Scientist: The target is subunit G of the V-type proton ATPase from rosids: MDSFKGQGGIQMLLTAEQEAQHIVSSARNLKMARLKQAKEEAEKDVALFRSQMEAEYQNKISESSGSSDNTVKRLEEETDKRIKALTKSTSMVSKEIIEMLMKHVTSVKI

The starting minibinder is: SSIKKIEKFMADKKSELKEKVEKPFKKLKELGGDPDEVEDMMDEVNEMIDEKFFKLGQENIKKLEEAKKKS

Backbone model:
């Protein structure tokens, strides 16, 4: 019964390819983790600043008479403006990503 | 809060896009596309989605906070 010698060489090549793919994937994951960490740290800093400003706002409300608070209305208007801008920006980014996806999909050999 | 509203909007839009891009990749695997090549493309696209949506969200949160300081 002949045995197929040389399978060890093929297995080493497959392992080296898997290791190379793992290195690339690990580098992408590290970049993503660092971006996520930077995002989380920025969110923490903004949340702390927001908490301080909210406390100052609450103090001013308790000292003010009952006149309409234009600052609250302006903040809500600015938030709606940011959401409208984000609706447009995310739609444009989504189109860019889908176009890149279609380019990659058409280049894959089956 | 206003910041949470932006964060929820970005999370929802990011999730929607990731679902849309998964369909073509799954179809490629069903048609016999190279699984390793398809996985690399999926990783690259997901990384780009995460990066671009994070930047957009942070830019608009920063603008909101700047407008709050000036008013």
């Amino acid at each position: 019964m002949d045995s197929f010698k040389g399978q060890g060489g093929i297995q080493m090549l497959l392992t080296a390819e898997q290791e190379a793919q793992h290195i690339v994937s690990s580098a992408r994951n590290l970049k993503m983790a660092r971006l996520k960490q930077a995002k989380e740290e920025a969110e923490k800093d903004v949340a702390l600043f927001r908490s301080q400003m909210e406390a100052e706002y609450q103090n001013k409300i308790s000292e003010s008479s009952g006149s309409s608070d234009n600052t609250v209305k302006r903040l809500e208007e600015e938030t709606d403006k940011r959401i409208k801008a984000l609706t447009k920006s995310t739609s444009m980014v989504s189109k860019e990503i889908i176009e890149m996806l279609m380019k990659h999909v058409t280049s894959v050999k089956i | 809060s206003s910041i949470k509203k932006i964060e929820k909007f970005m999370a929802d839009k990011k999730s929607e896009l990731k679902e849309k891009v998964e369909k073509p990749f799954k179809k490629l695997k069903e048609l016999g596309g190279d699984p390793d090549e398809v996985e690399d493309m999926m990783d690259e696209v997901n990384e780009m989605i995460d990066e671009k949506f994070f930047k957009l969200g942070q830019e608009n949160i920063k603008k909101l906070e700047e407008a709050k300081k000036k008013s």

Colleague: Every structure and binding outcome here is predicted, and nothing is measured.

Scientist: What happens in the first trial, with S2Y, E47Y, M48N and E65S?

Colleague: The prediction is essentially unchanged, so the parent stays. Near the binder's N-terminus, Tyr2 trades serine's hydrogen bond to target Thr79 for broader contact with Leu75, Glu76 and Thr79. In the second helix, Asn48 loses target Ile97, while positions 47 and 65 make no lasting contact.

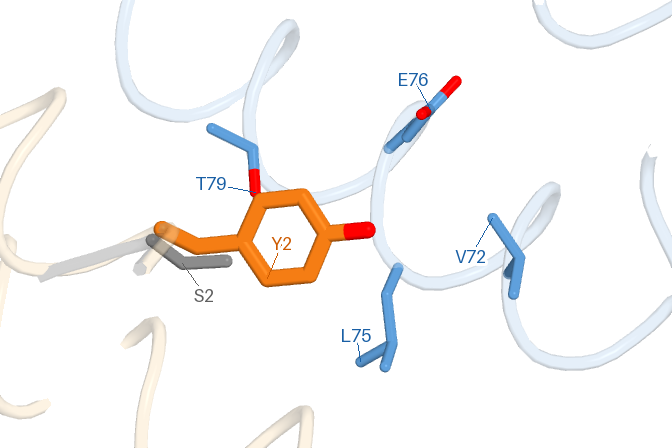
S2Y by target Leu75, Glu76 and Thr79, with the old binder overlaid on the new pose, the old side chain gray, the new orange and target residues blue. Only one of the repeated predictions is pictured each time, with dashes for its possible hydrogen bonds; the discussion ignores those that don't recur across predictions.

Scientist: And I3V, G32S, V45A and M48E?

Colleague: Predicted binding is about level, and none is kept. The binder shifts, with Ala45 meeting target Leu101 instead of Met100, and Glu48 retaining Met100 but losing Ile97. Val3 and the loop's Ser32 lack steady contacts.

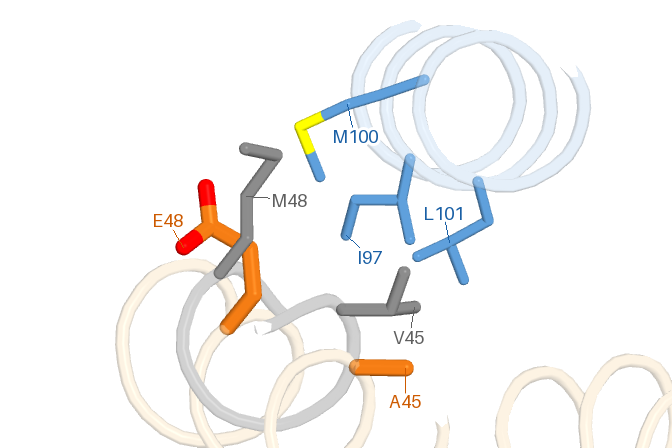
M48E and V45A near target Ile97, Met100 and Leu101.

Scientist: What about K5R with N60E?

Colleague: There is no real predicted change, so the parent stands. Arg5, in the first helix, preserves lysine's salt bridge to target Asp80. Glu60, in the second, turns a hydrogen bond with target Arg82 into a salt bridge, and the binder moves.

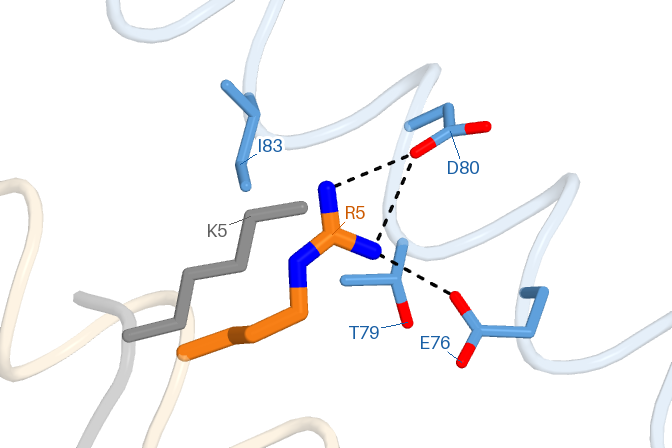
K5R beside target Thr79, Asp80 and Ile83.

Scientist: How do L17A and L64Y fare?

Colleague: They bring a large predicted loss and are dropped. The parent's Leu17 lies against target Ser94, Ile97 and Ile98, and its Leu64 against Glu78. Alanine may remove needed hydrophobic bulk, or tyrosine may crowd its site, but the variant cannot be placed reliably.

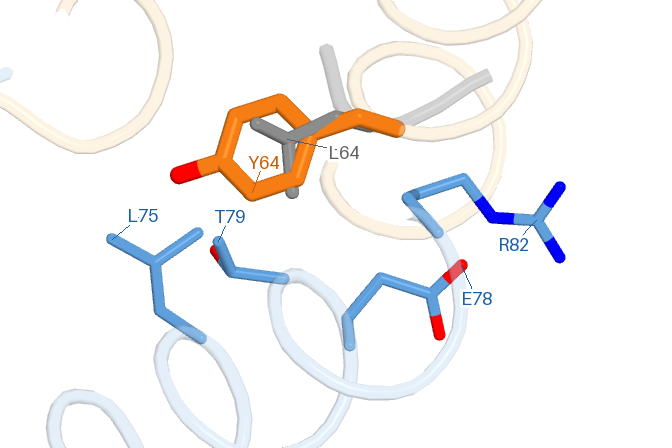
L64Y overlaid on the parent's pose, near target Glu78 and Arg82.

Scientist: What comes of L31A with N60E?

Colleague: A predicted gain, making this the new parent. Position 31, late in the first helix, switches from target Ile110 to Leu35, and Glu60 pairs with Arg82. The repositioned binder also brings Leu17 and Lys20 against target Phe49, and Pro24 against Ala42. Since N60E brought no gain alongside K5R, the smaller Ala31 may matter, though it is never tested alone.

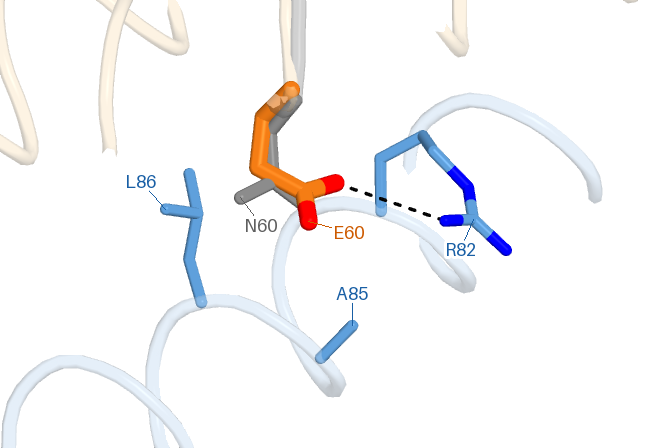
N60E by target Arg82 and Leu86, with the old binder overlaid on the new pose.

Scientist: Then K5R with L64M?

Colleague: The prediction hardly moves, and neither is retained. Arg5 forms a salt bridge with target Asp80, which this parent's lysine lacks, and Met64 rests against Arg82 as leucine does. Other contacts with target Glu78 and Thr79 disappear, perhaps offsetting the bridge.

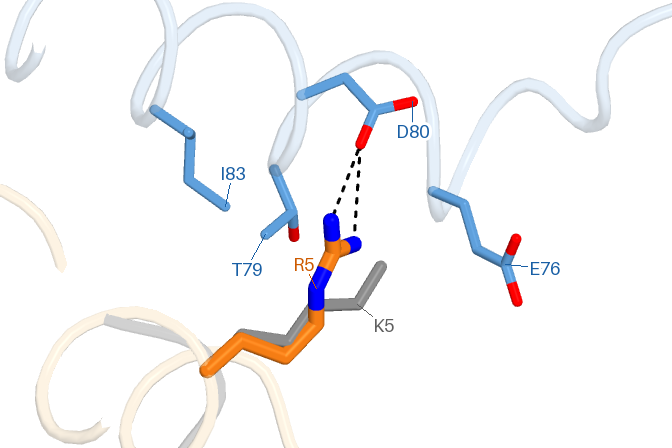
K5R with target Thr79, Asp80 and Ile83.

Scientist: What do F9Y and L28F do?

Colleague: The predicted loss is large, so both are discarded. In the parent's first helix, Phe9 meets target Ile83, Leu86 and Thr87, while Leu28 meets Lys39, Val105 and Val108. Either enlarged side chain might fit poorly, but no dependable placement emerges to show which.

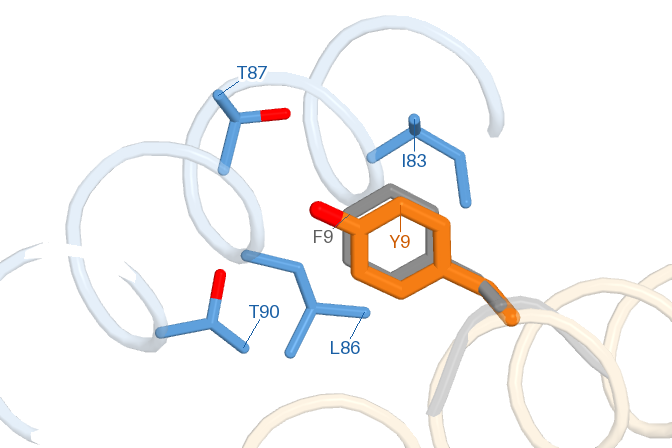
F9Y overlaid on the parent's pose, among target Ile83, Leu86, Thr87 and Thr90.

Scientist: And F9H with M41K?

Colleague: This pair gives a predicted gain and becomes the parent. His9 gives up target Ile83 and Thr87, keeps Leu86 and hydrogen-bonds to Thr90. Lys41, in the second helix, retains methionine's contacts with target His104, Ser107 and Val108, adding a hydrogen bond to Ser107. Both combine packing with a polar group, which plausibly suits these partly polar patches.

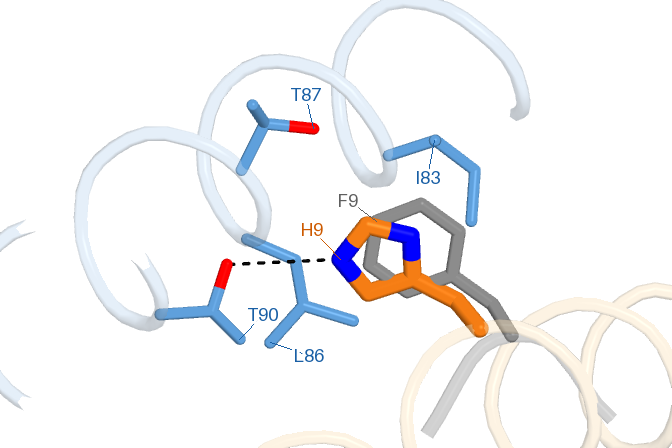
F9H near target Leu86 and Thr90.

Scientist: What about H9I, K20F, K41M and I49V?

Colleague: Predicted binding holds steady, and the parent remains. Ile9 and Met41 keep their packing but lose both hydrogen bonds, while Val49 still meets target Ile97. Phe20 extends beyond target Phe49 to Val46 and Leu101. That may compensate, or the bonds may matter little.

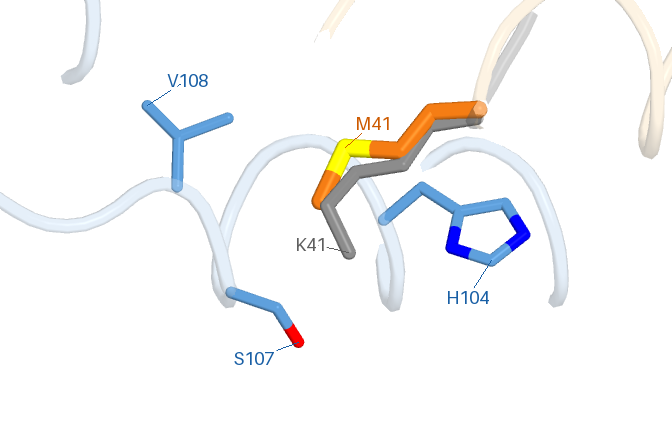
K41M beside target His104, Ser107 and Val108.

Scientist: And K5R together with K20F?

Colleague: They produce a large predicted loss and are not kept. Arg5 bridges to target Asp80, and Phe20 reaches Asp45, Val46, Phe49 and Leu101. Binder Pro24 loses target Ala42 and Val46, and binder Phe25 loses Val105. Still, both replacements appeared in neutral trials, and the contacts do not readily explain such a drop.

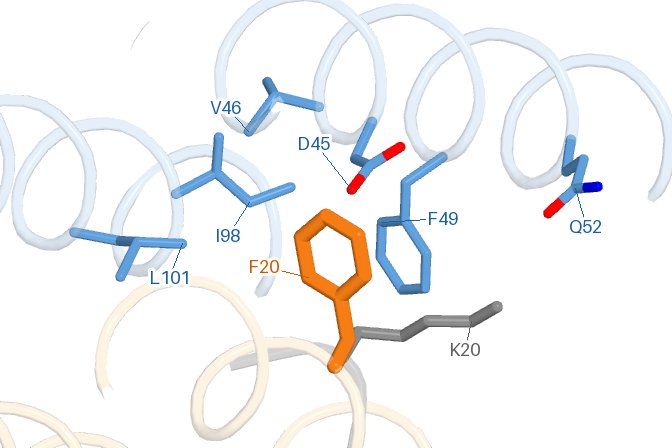
K20F amid target Asp45, Val46, Phe49 and Leu101.

Scientist: How about L17H and P24W?

Colleague: Another large predicted loss, leaving the parent in place. Its Leu17 touches target Phe49 and Ser94, and its Pro24 nestles among Ala42, Val46, Leu101 and Val105. Histidine may be too polar, or tryptophan too bulky, though the variant's position is too uncertain to tell.

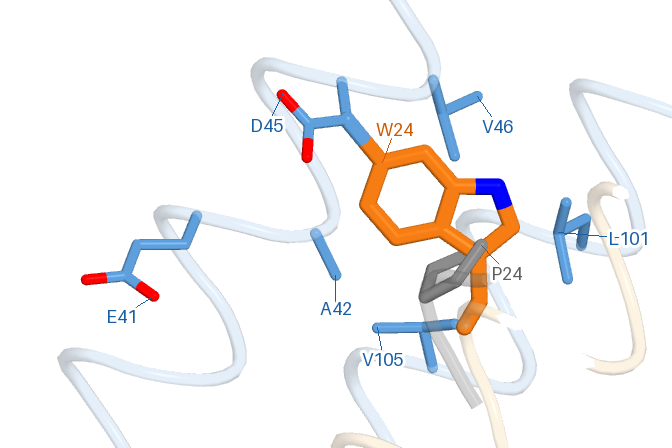
P24W with target Ala42, Val46, Leu101 and Val105.

Scientist: What follows from E37K and E44D?

Colleague: A predicted loss, so they are set aside. In the second helix, Glu37 contacts target Val108 and Lys109 and hydrogen-bonds to the latter's backbone. Lys37 loses all this, possibly through charge repulsion. The shorter Asp44 also gives up glutamate's hydrogen bond to target His104.

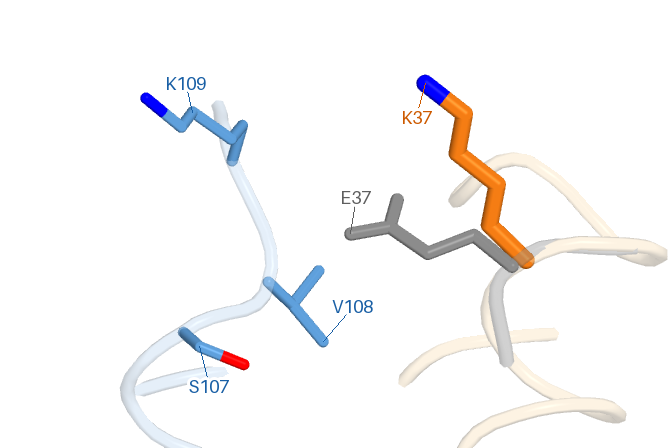
E37K near target Ser107, Val108 and Lys109.

Scientist: And F25I with K27H?

Colleague: These are dropped after a large predicted loss. Phe25 lies against target Leu101, His104 and Val105, but Ile25 holds none of them. His27 exchanges lysine's salt bridge to target Asp45 for contact with Val105. The binder shifts and loses contacts with target Phe49, suggesting that the ring, the charge or both hold it in register.

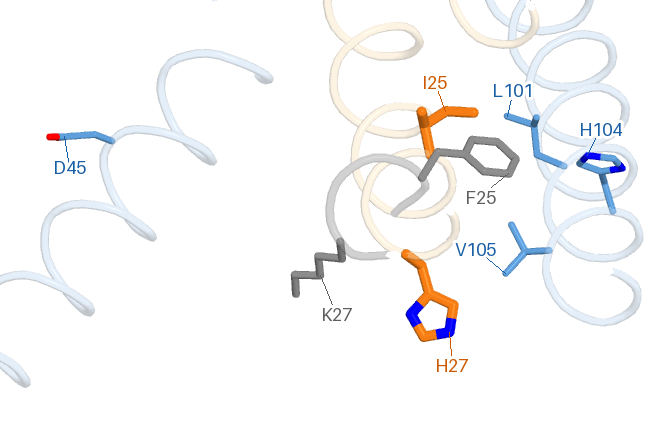
F25I and K27H with target Asp45, Leu101, His104 and Val105.

Scientist: What about M10N, E37M, V38F and K41N?

Colleague: The result is a predicted loss, and the parent stays. Asn10 keeps target Leu86 but loses Thr90. Met37 and Asn41 forfeit their predecessors' packing and hydrogen bonds near the target's C-terminus, and Phe38 finds no steady partner. The binder moves, perhaps because that end is no longer anchored.

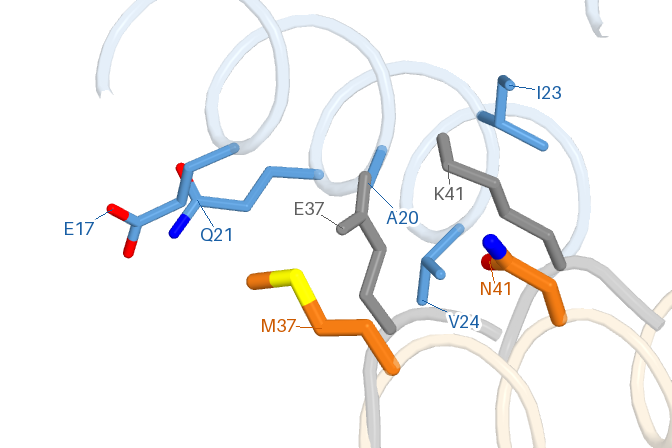
K41N and E37M, with the old binder overlaid on the new pose and target Glu17, Ala20, Gln21, Ile23 and Val24 drawn.

Scientist: How do K20F, P24V, E44D and G57T turn out?

Colleague: They yield a predicted gain, and all enter the parent. Lys20 touched only target Phe49, whereas Phe20 also reaches Asp45, Val46, Ile98 and Leu101, spanning two helices. Val24 keeps only Val46 of proline's contacts, while binder Leu28 gains target Ala38 and Ala42. Asp44 loses the bond to target His104, and Thr57 has no stable contact. Phe20 brought no gain in earlier combinations, so it may need a neighbour such as Val24.

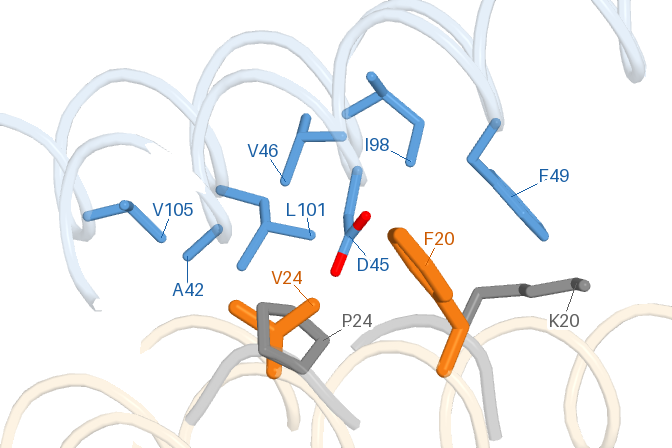
K20F and P24V among target Asp45, Val46, Phe49, Ile98 and Leu101.

Scientist: And K13Y with E60Y?

Colleague: A large loss is predicted, and neither is adopted. Tyr13, in the first helix, adds target Met53 and a hydrogen bond to Ser94 while keeping Thr90. Tyr60 still touches target Arg82 and Leu86 but cannot form the salt bridge. That, or disturbed packing at binder Leu17, Val24 and Leu28, may outweigh the additions.

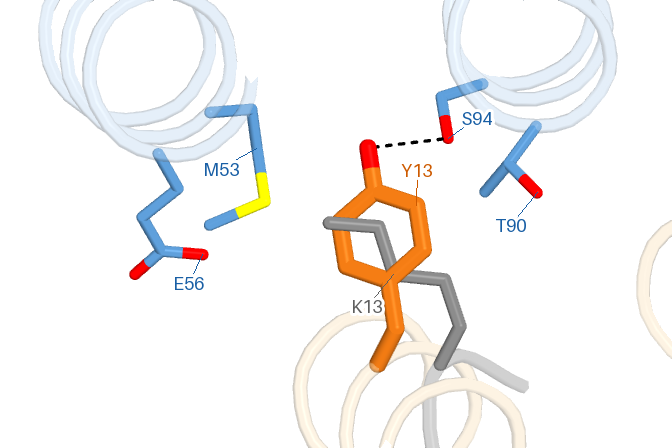
K13Y near target Met53, Glu56, Thr90 and Ser94.

Scientist: Which design is best overall?

Colleague: The one carrying F9H, K20F, P24V, L31A, M41K, E44D, G57T and N60E, a large predicted gain over the start with a confidently modelled interface: SSIKKIEKHMADKKSELKEFVEKVFKKLKEAGGDPDEVEDKMDDVNEMIDEKFFKLTQEEIKKLEEAKKKS

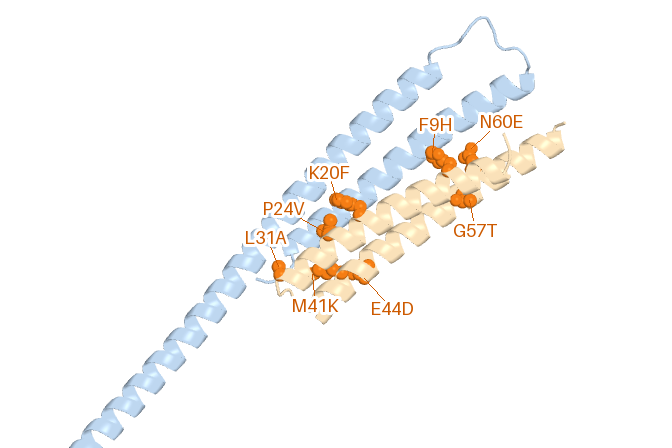
The final complex, with the target pale blue, the binder pale orange and side chains differing from the start as orange spheres.

Scientist: So what does this target want from a binder?

Colleague: The predictions favor a hydrophobic first-helix face, with Leu17, Phe20, Val24, Phe25 and Leu28 covering the target around Ala42, Val46, Phe49, Leu101 and Val105, and a small Ala31 against Leu35. In the second helix, Met48, Ile49 and Phe53 cover target Ile97.

Polar partners surround this core: binder Lys27 with target Asp45, Glu60 with Arg82, and Glu37 with the Lys109 backbone. Binder His9 and Lys41 add hydrogen bonds, although hydrophobic residues there can be tolerated.

The predictions disfavor combinations that shrink or polarize binder Leu17, put bulky rings at 24 or 28, remove the ring at 25, or strip the charges at 27, 37 or 60. Because replacements always come in groups, each preference is an inference, and extra contacts alone do not ensure a predicted gain.